The target is large ribosomal subunit protein uL29 from Candidatus Aminicenantes bacterium.

Target sequence: MKAKEIRAMPQSEIESKISEFQDKLFKQRIQKSLGQTENPYKIKQTKKDIARLLTILAEKRSENGESEPNTKNTPTGKEK

Starting nanobody, numbered sequentially: QVQLVESGGGSVQAGGSLRLSCAASGVTLSDIFVGWFRQAPGKQREFVAAIDVFFRRIYYADSVKGRFTITRDNAKNTMYLQMDSLKPEDTAVYYCNAIVDYSPSDDYRYWGQGTQVTVSS

Folding the sequences together gives this model.
Amino acid sequence: MKAKEIRAMPQSEIESKISEFQDKLFKQRIQKSLGQTENPYKIKQTKKDIARLLTILAEKRSENGESEPNTKNTPTGKEK
Amino acid sequence: QVQLVESGGGSVQAGGSLRLSCAASGVTLSDIFVGWFRQAPGKQREFVAAIDVFFRRIYYADSVKGRFTITRDNAKNTMYLQMDSLKPEDTAVYYCNAIVDYSPSDDYRYWGQGTQVTVSS
């Protein structure tokens, strides 16, 4: 998913998408452990999508004045 | 170095219970995906149950839902599989599996040696 598309989503929709992709990652990992791998890049792509969703979710929470779990590693910049 | 050691296997009558343990070293279970797989004689290895600790999700194969319970004890760095209402079809070697996420793009997989579970009718 593109970052611009994710930033246009409400926070609740981003959270729902993270949950959906976490289930997808689980199924992909189980298939790989059983030797039933369909596409070797699926796990990598799913992990990238989850990371992007989590990053943008954290940005939206910061814009609303919400505290992050650990602020000592707070990113220095915001973008629209 | 990651090591997984299974224990708690044995023989039991149908309807009985067993608890398997998977003790981990070289990795903290609170940071990884861990699960149980099994392989019956003449069959392919199959998924049984797993915990995704980072996302706080638990998964079960349909064949064991309501009978098996996966848990963990962070203080002992150990994962457990409580197996209740055992059936002869549960007879298999049970393997502990860990998937360690060292980077966003890579996973590493580790397996234990297995523990035998035999359920008599």

All structures and outcomes here are computed predictions about the binding interface, not measurements.

## Mutant 1

Q: Would F33I+Y59W tighten or loosen the predicted grip on the target?

A: Loosen it. In CDR1, Phe33 lies against the target's Phe26 and Ile30, while the smaller Ile33 touches Arg29 instead. In CDR2, Trp59 keeps tyrosine's hydrogen bond to target Asp23 and its contact with Phe26. Either change could be responsible.

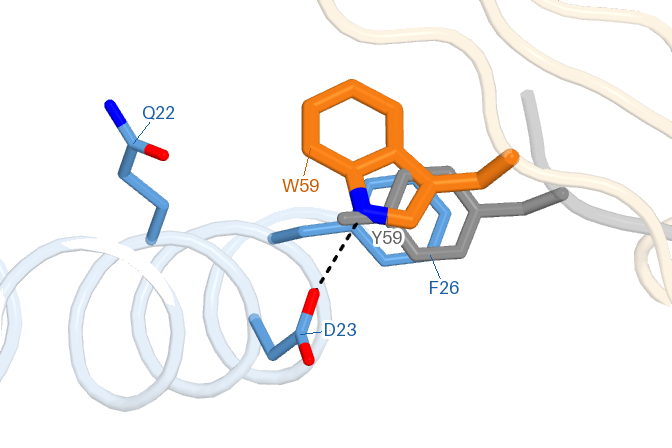
Y59W beside target Gln22, Asp23 and Phe26, with the old side chain gray, the new one orange and target residues blue. Only one of the repeated predictions is pictured each time, with dashes for its possible hydrogen bonds; the description keeps to bonds found in a majority of the models.

## Mutant 2

Q: If the parent sequence acquires D107E, which way does predicted binding move?

A: Upward, most likely. Both aspartate and glutamate at this CDR3 position form salt bridges with the target's Arg29 and Lys47. Glutamate's extra carbon may let it reach them more comfortably. D107E joins the parent sequence.

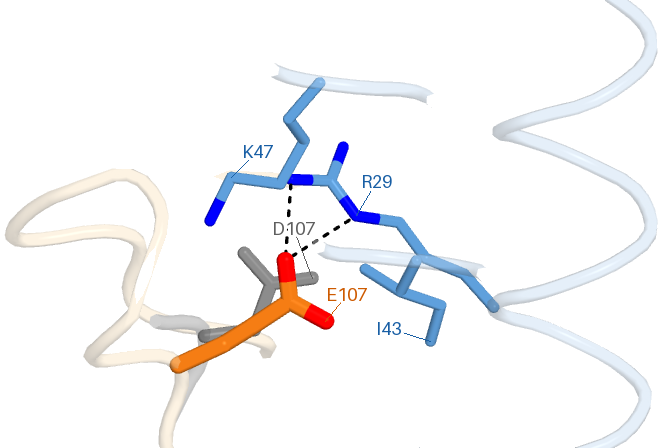
D107E with target Arg29, Ile43 and Lys47.

## Mutant 3

Q: Is I99L+R109S a help, a hindrance or neither for binding?

A: A hindrance, by prediction. Leu99 still rests on target Arg29. But Arg109 hydrogen-bonds to the target's Ser33 and Arg29 backbone and lies along Lys32, whereas little Ser109 only grazes Ser33. The binder shifts, and its Asp101 loses a salt bridge to Arg29.

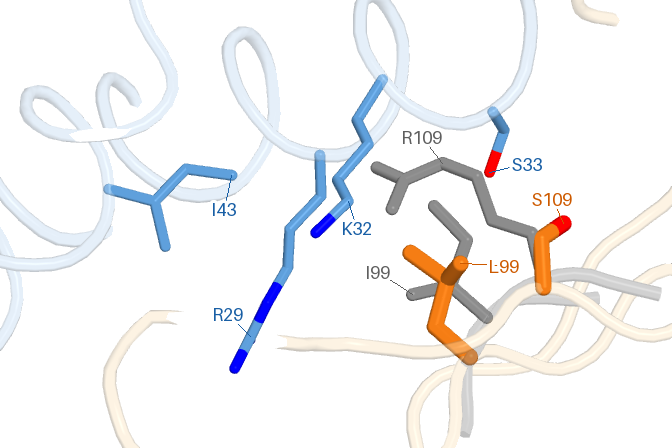
I99L+R109S with target Arg29, Lys32 and Ser33.

## Mutant 4

Q: Assume F33E+E107T is introduced. Is binding predicted to drop?

A: Yes, steeply. Glu33 gains a salt bridge to target Arg29 but gives up phenylalanine's packing on Phe26 and Ile30. Neutral Thr107 loses the bridges to Arg29 and Lys47, and the binder moves. One new charge pair apparently cannot repay those combined losses.

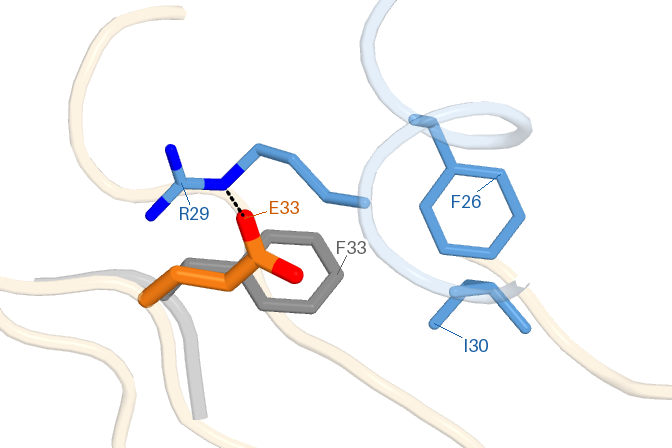
F33E with target Phe26, Arg29 and Ile30.

## Mutant 5

Q: Does F55V reduce the binder's predicted affinity?

A: Yes, it seems to. In CDR2, Phe55 spans the target's Gln22 and Ile50. Valine keeps only Gln22, and the pose changes, suggesting that the ring's reach matters.

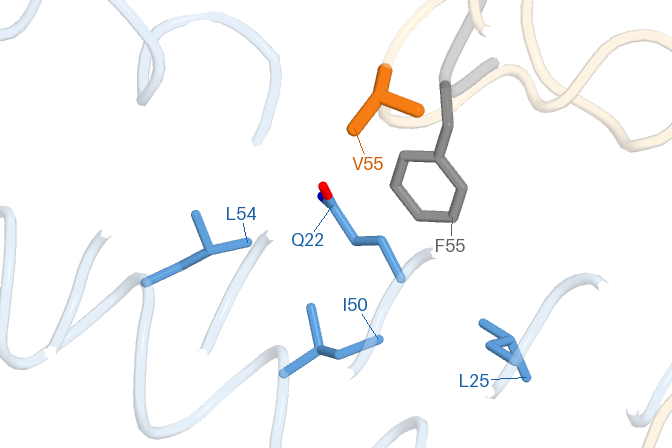
F55V with target Gln22, Leu25 and Ile50.

## Mutant 6

Q: Would F55E+Y59W tighten or loosen the modelled grip?

A: Loosen it. Charged Glu55, a poor partner for the target's greasy Ile50, makes no lasting contact. With the binder repositioned, Trp59 still meets target Phe26 but lacks the hydrogen bond to Asp23.

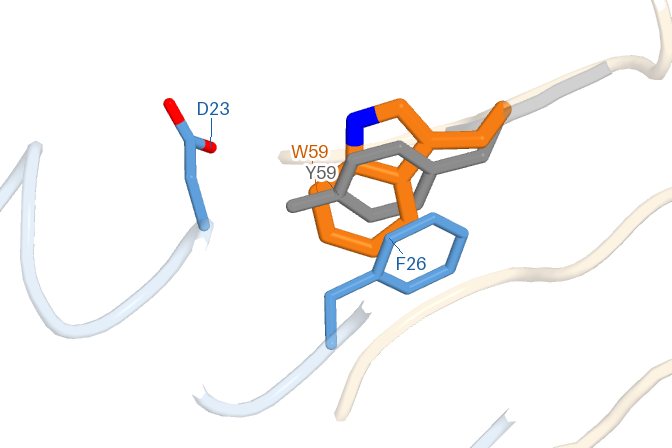
Y59W with target Asp23 and Phe26, the old binder overlaid on the new pose.

## Mutant 7

Q: Suppose the parent sequence picks up I99M+R109K. Where does predicted binding go?

A: Downward, most likely. Met99 touches target Lys32 as well as Arg29. Lys109 keeps the positive charge, but trades arginine's hydrogen bonds to Arg29 and Ser33 for one to the Lys32 backbone, and the binder shifts. Preserving charge does not preserve contacts.

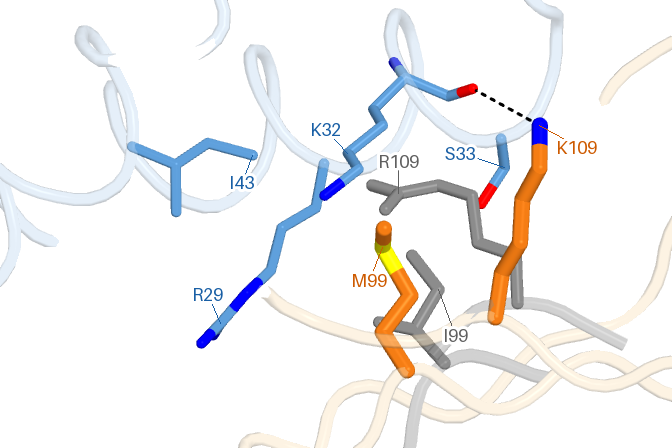
I99M+R109K with target Arg29, Lys32 and Ser33.

## Mutant 8

Q: What's the verdict on F33A: help, hindrance or neither?

A: A predicted hindrance. Phe33 covers the target's Phe26, Arg29 and Ile30, while alanine hardly reaches Phe26. As the binder resettles, its Phe47 leaves Phe26 and its Phe55 leaves Ile50. A methyl group is probably too small to support this patch.

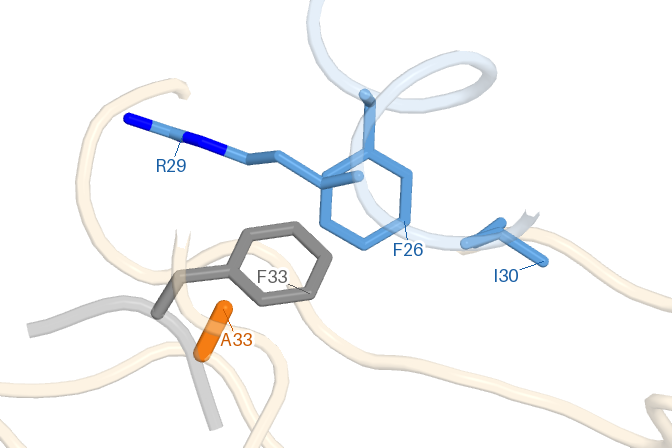
F33A with target Phe26, Arg29 and Ile30.

## Mutant 9

Q: With Y59I+N97D in place, is binding predicted to fall?

A: Yes, it is. Ile59 still contacts target Phe26 but has no hydroxyl to offer Asp23. In CDR3, Asp97 retains asparagine's hydrogen bond to target Ser33. The pose moves too, and framework residues Arg45 and Phe47 lose the target's Leu34 and Phe26, respectively.

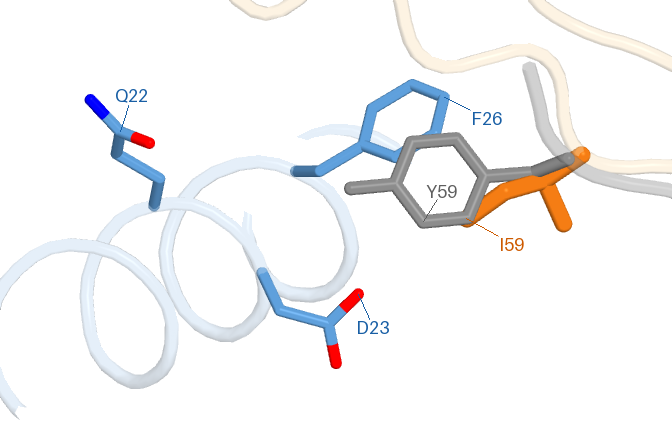
Y59I with target Gln22, Asp23 and Phe26.

## Mutant 10

Q: Does F33I+R57K lower affinity for the target?

A: No, predicted affinity rises. In CDR2, Lys57 keeps arginine's salt bridge to target Asp23 and hydrogen bond to Gln22, and adds hydrogen bonds to Ser19's side chain and backbone. Ile33 touches Arg29 without phenylalanine's wider coverage, while the binder's Ala50 meets Phe26. Lysine's fit may explain the gain, though neither change is tested alone. Both enter the parent sequence.

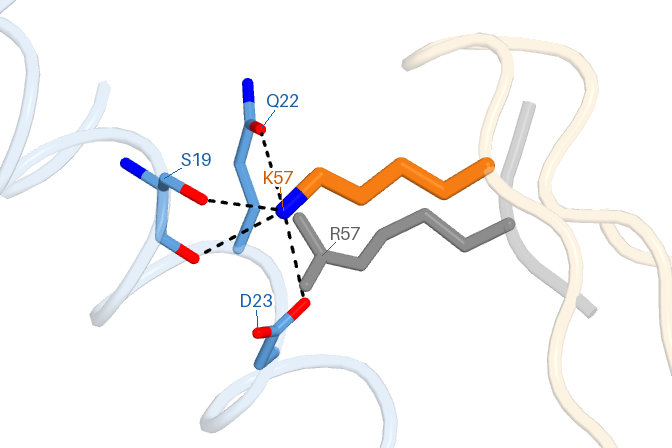
R57K with target Ser19, Gln22 and Asp23.

## Mutant 11

Q: Would D31I+V34M make the predicted grip tighter or looser?

A: Tighter. Neither CDR1 position touches the target steadily before or after, and the binder's Ile99 and Asp101 actually lose contact with target Arg29. The contacts don't explain this gain. Both changes carry forward.

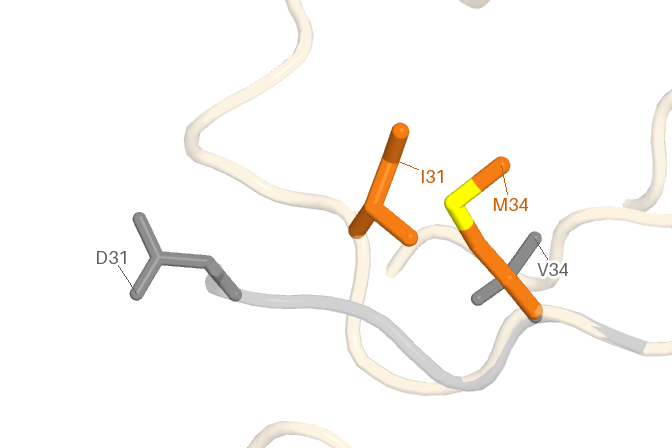
D31I+V34M, with the old binder overlaid on the new pose and no target residue near enough to draw.

## Mutant 12

Q: If the parent sequence takes on D101E+R109P, which way does binding move?

A: Probably nowhere; the prediction stays about flat. Glu101 preserves the salt bridge to target Lys47. Pro109 touches Ser33 and drops arginine's hydrogen bonds, but also removes a positive charge near target Lys32, whose backbone now bonds to the binder's Glu107. These effects may cancel. The parent sequence is unchanged.

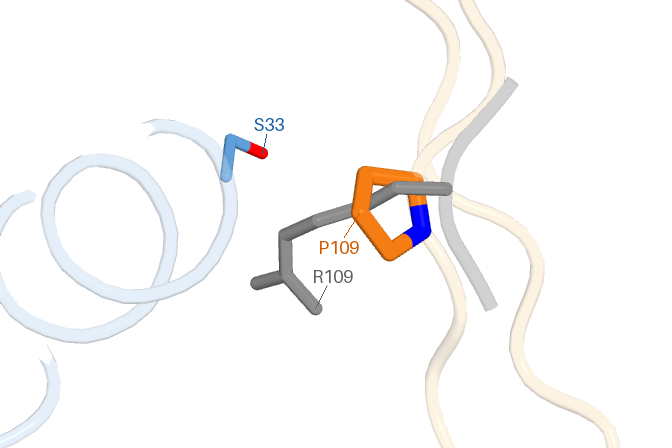
R109P with target Ser33, the old binder overlaid on the new pose.

## Mutant 13

Q: Does F55L+K57Y help binding, hinder it or do neither?

A: It is predicted to hinder it badly. Leu55 loses the target's Gln22 and Ile50. Tyr57 leans on Asp23, but without lysine's salt bridge or its hydrogen bonds to Ser19 and Gln22. Weakening neighboring anchors together may explain the size of the drop.

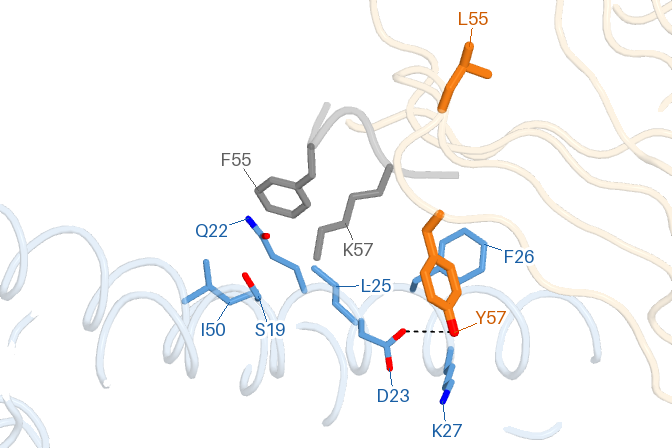
F55L+K57Y with target Ser19, Gln22, Asp23 and Ile50.

## Mutant 14

Q: Assume I33W+F55N is introduced. Does predicted binding drop?

A: Yes, it drops. Ile33 by now touches target Phe26 and Arg29, and Trp33 extends that to Ile30. Small, polar Asn55, however, loses Ile50 and only brushes Gln22. Given F55V, position 55 is the likelier cause.

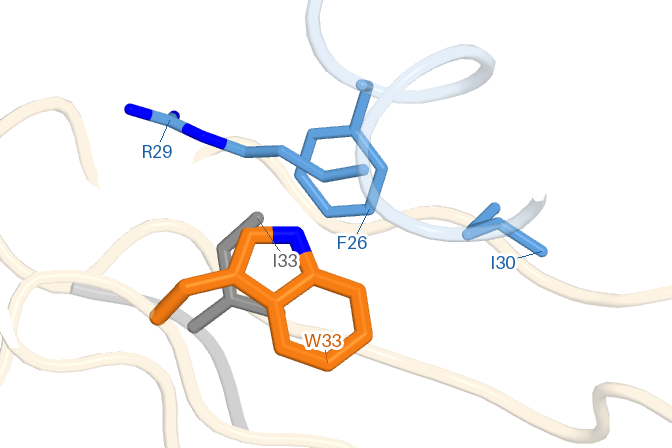
I33W with target Phe26, Arg29 and Ile30.

## Mutant 15

Q: Does K57H weaken the binder's affinity?

A: Yes, modelled affinity decreases. Histidine is shorter than lysine and mostly uncharged. It scarcely touches target Gln22, and the bonds to Ser19 and Asp23 disappear. This lone change suggests the site wants both reach and positive charge.

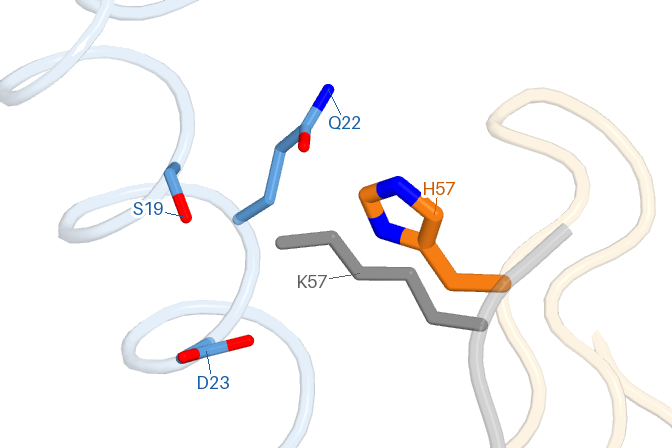
K57H with target Ser19, Gln22 and Asp23.

## Mutant 16

Q: Would F55M+Y59N tighten or loosen the computed grip?

A: Loosen it. Met55 holds target Gln22 but not Ile50. Asn59 contacts Phe26 and Ile30, yet loses tyrosine's hydrogen bond to Asp23. The binder's Lys57 also gives up its hydrogen bonds to Gln22 and the Ser19 backbone.

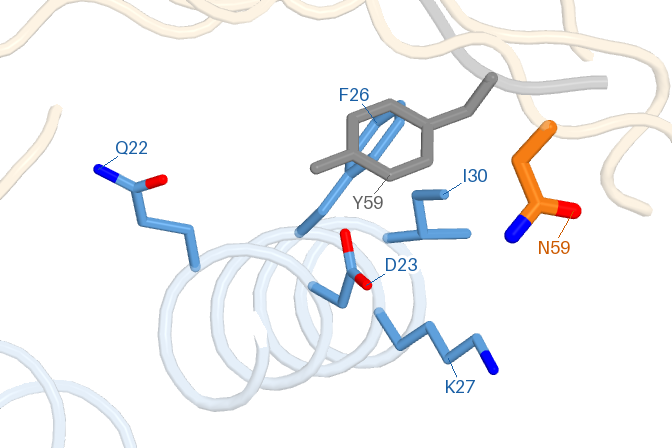
Y59N with target Asp23, Phe26 and Ile30.

## What the target wants

The best design is mutant 11, carrying D31I+F33I+V34M+R57K+D107E. It is predicted to bind far better than the start, with moderate confidence in the modelled interface.

Final sequence: QVQLVESGGGSVQAGGSLRLSCAASGVTLSIIIMGWFRQAPGKQREFVAAIDVFFRKIYYADSVKGRFTITRDNAKNTMYLQMDSLKPEDTAVYYCNAIVDYSPSDEYRYWGQGTQVTVSS

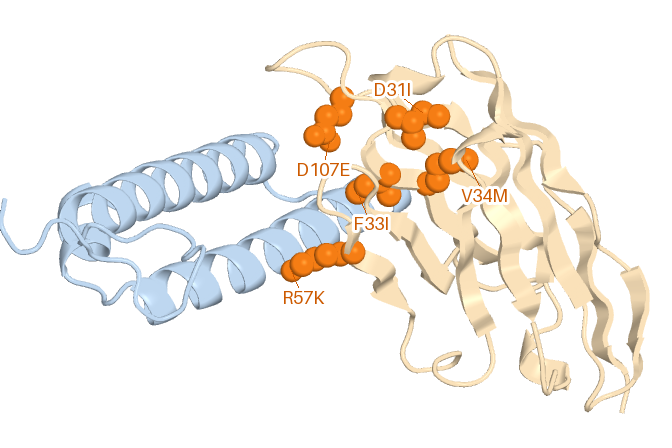
The final complex, with the target pale blue, the binder pale orange and side chains that differ from the start as orange spheres.

The predictions favor hydrophobic cover for the target's helical surface around Phe26, Ile30 and Leu34, shared among the binder's Ile33, Phe37, Phe47, Ala50 and Tyr59. Position 33 seems to need nonpolar bulk, with either phenylalanine or isoleucine workable. Phenylalanine is preferred at 55, where no replacement reaches target Ile50. Tyrosine suits 59, combining packing with a hydrogen bond to target Asp23, although its replacements all come alongside other changes.

Around that patch, the predictions favor complementary charges: a long, positive side chain at binder position 57 for the target's Ser19, Gln22 and Asp23, glutamate at 107 for Arg29 and Lys47, and either acid at 101 for Lys47. The binder's Arg109 adds hydrogen bonds around target Ser33, though proline paired with Glu101 does about as well. Ile31 and Met34 are favored as a pair, for no visible reason.

The models argue against alanine at binder position 33, smaller or polar residues at 55 and rings at 57. They also disfavor giving up both the packing at 33 and the negative charge at 107 for a new salt bridge.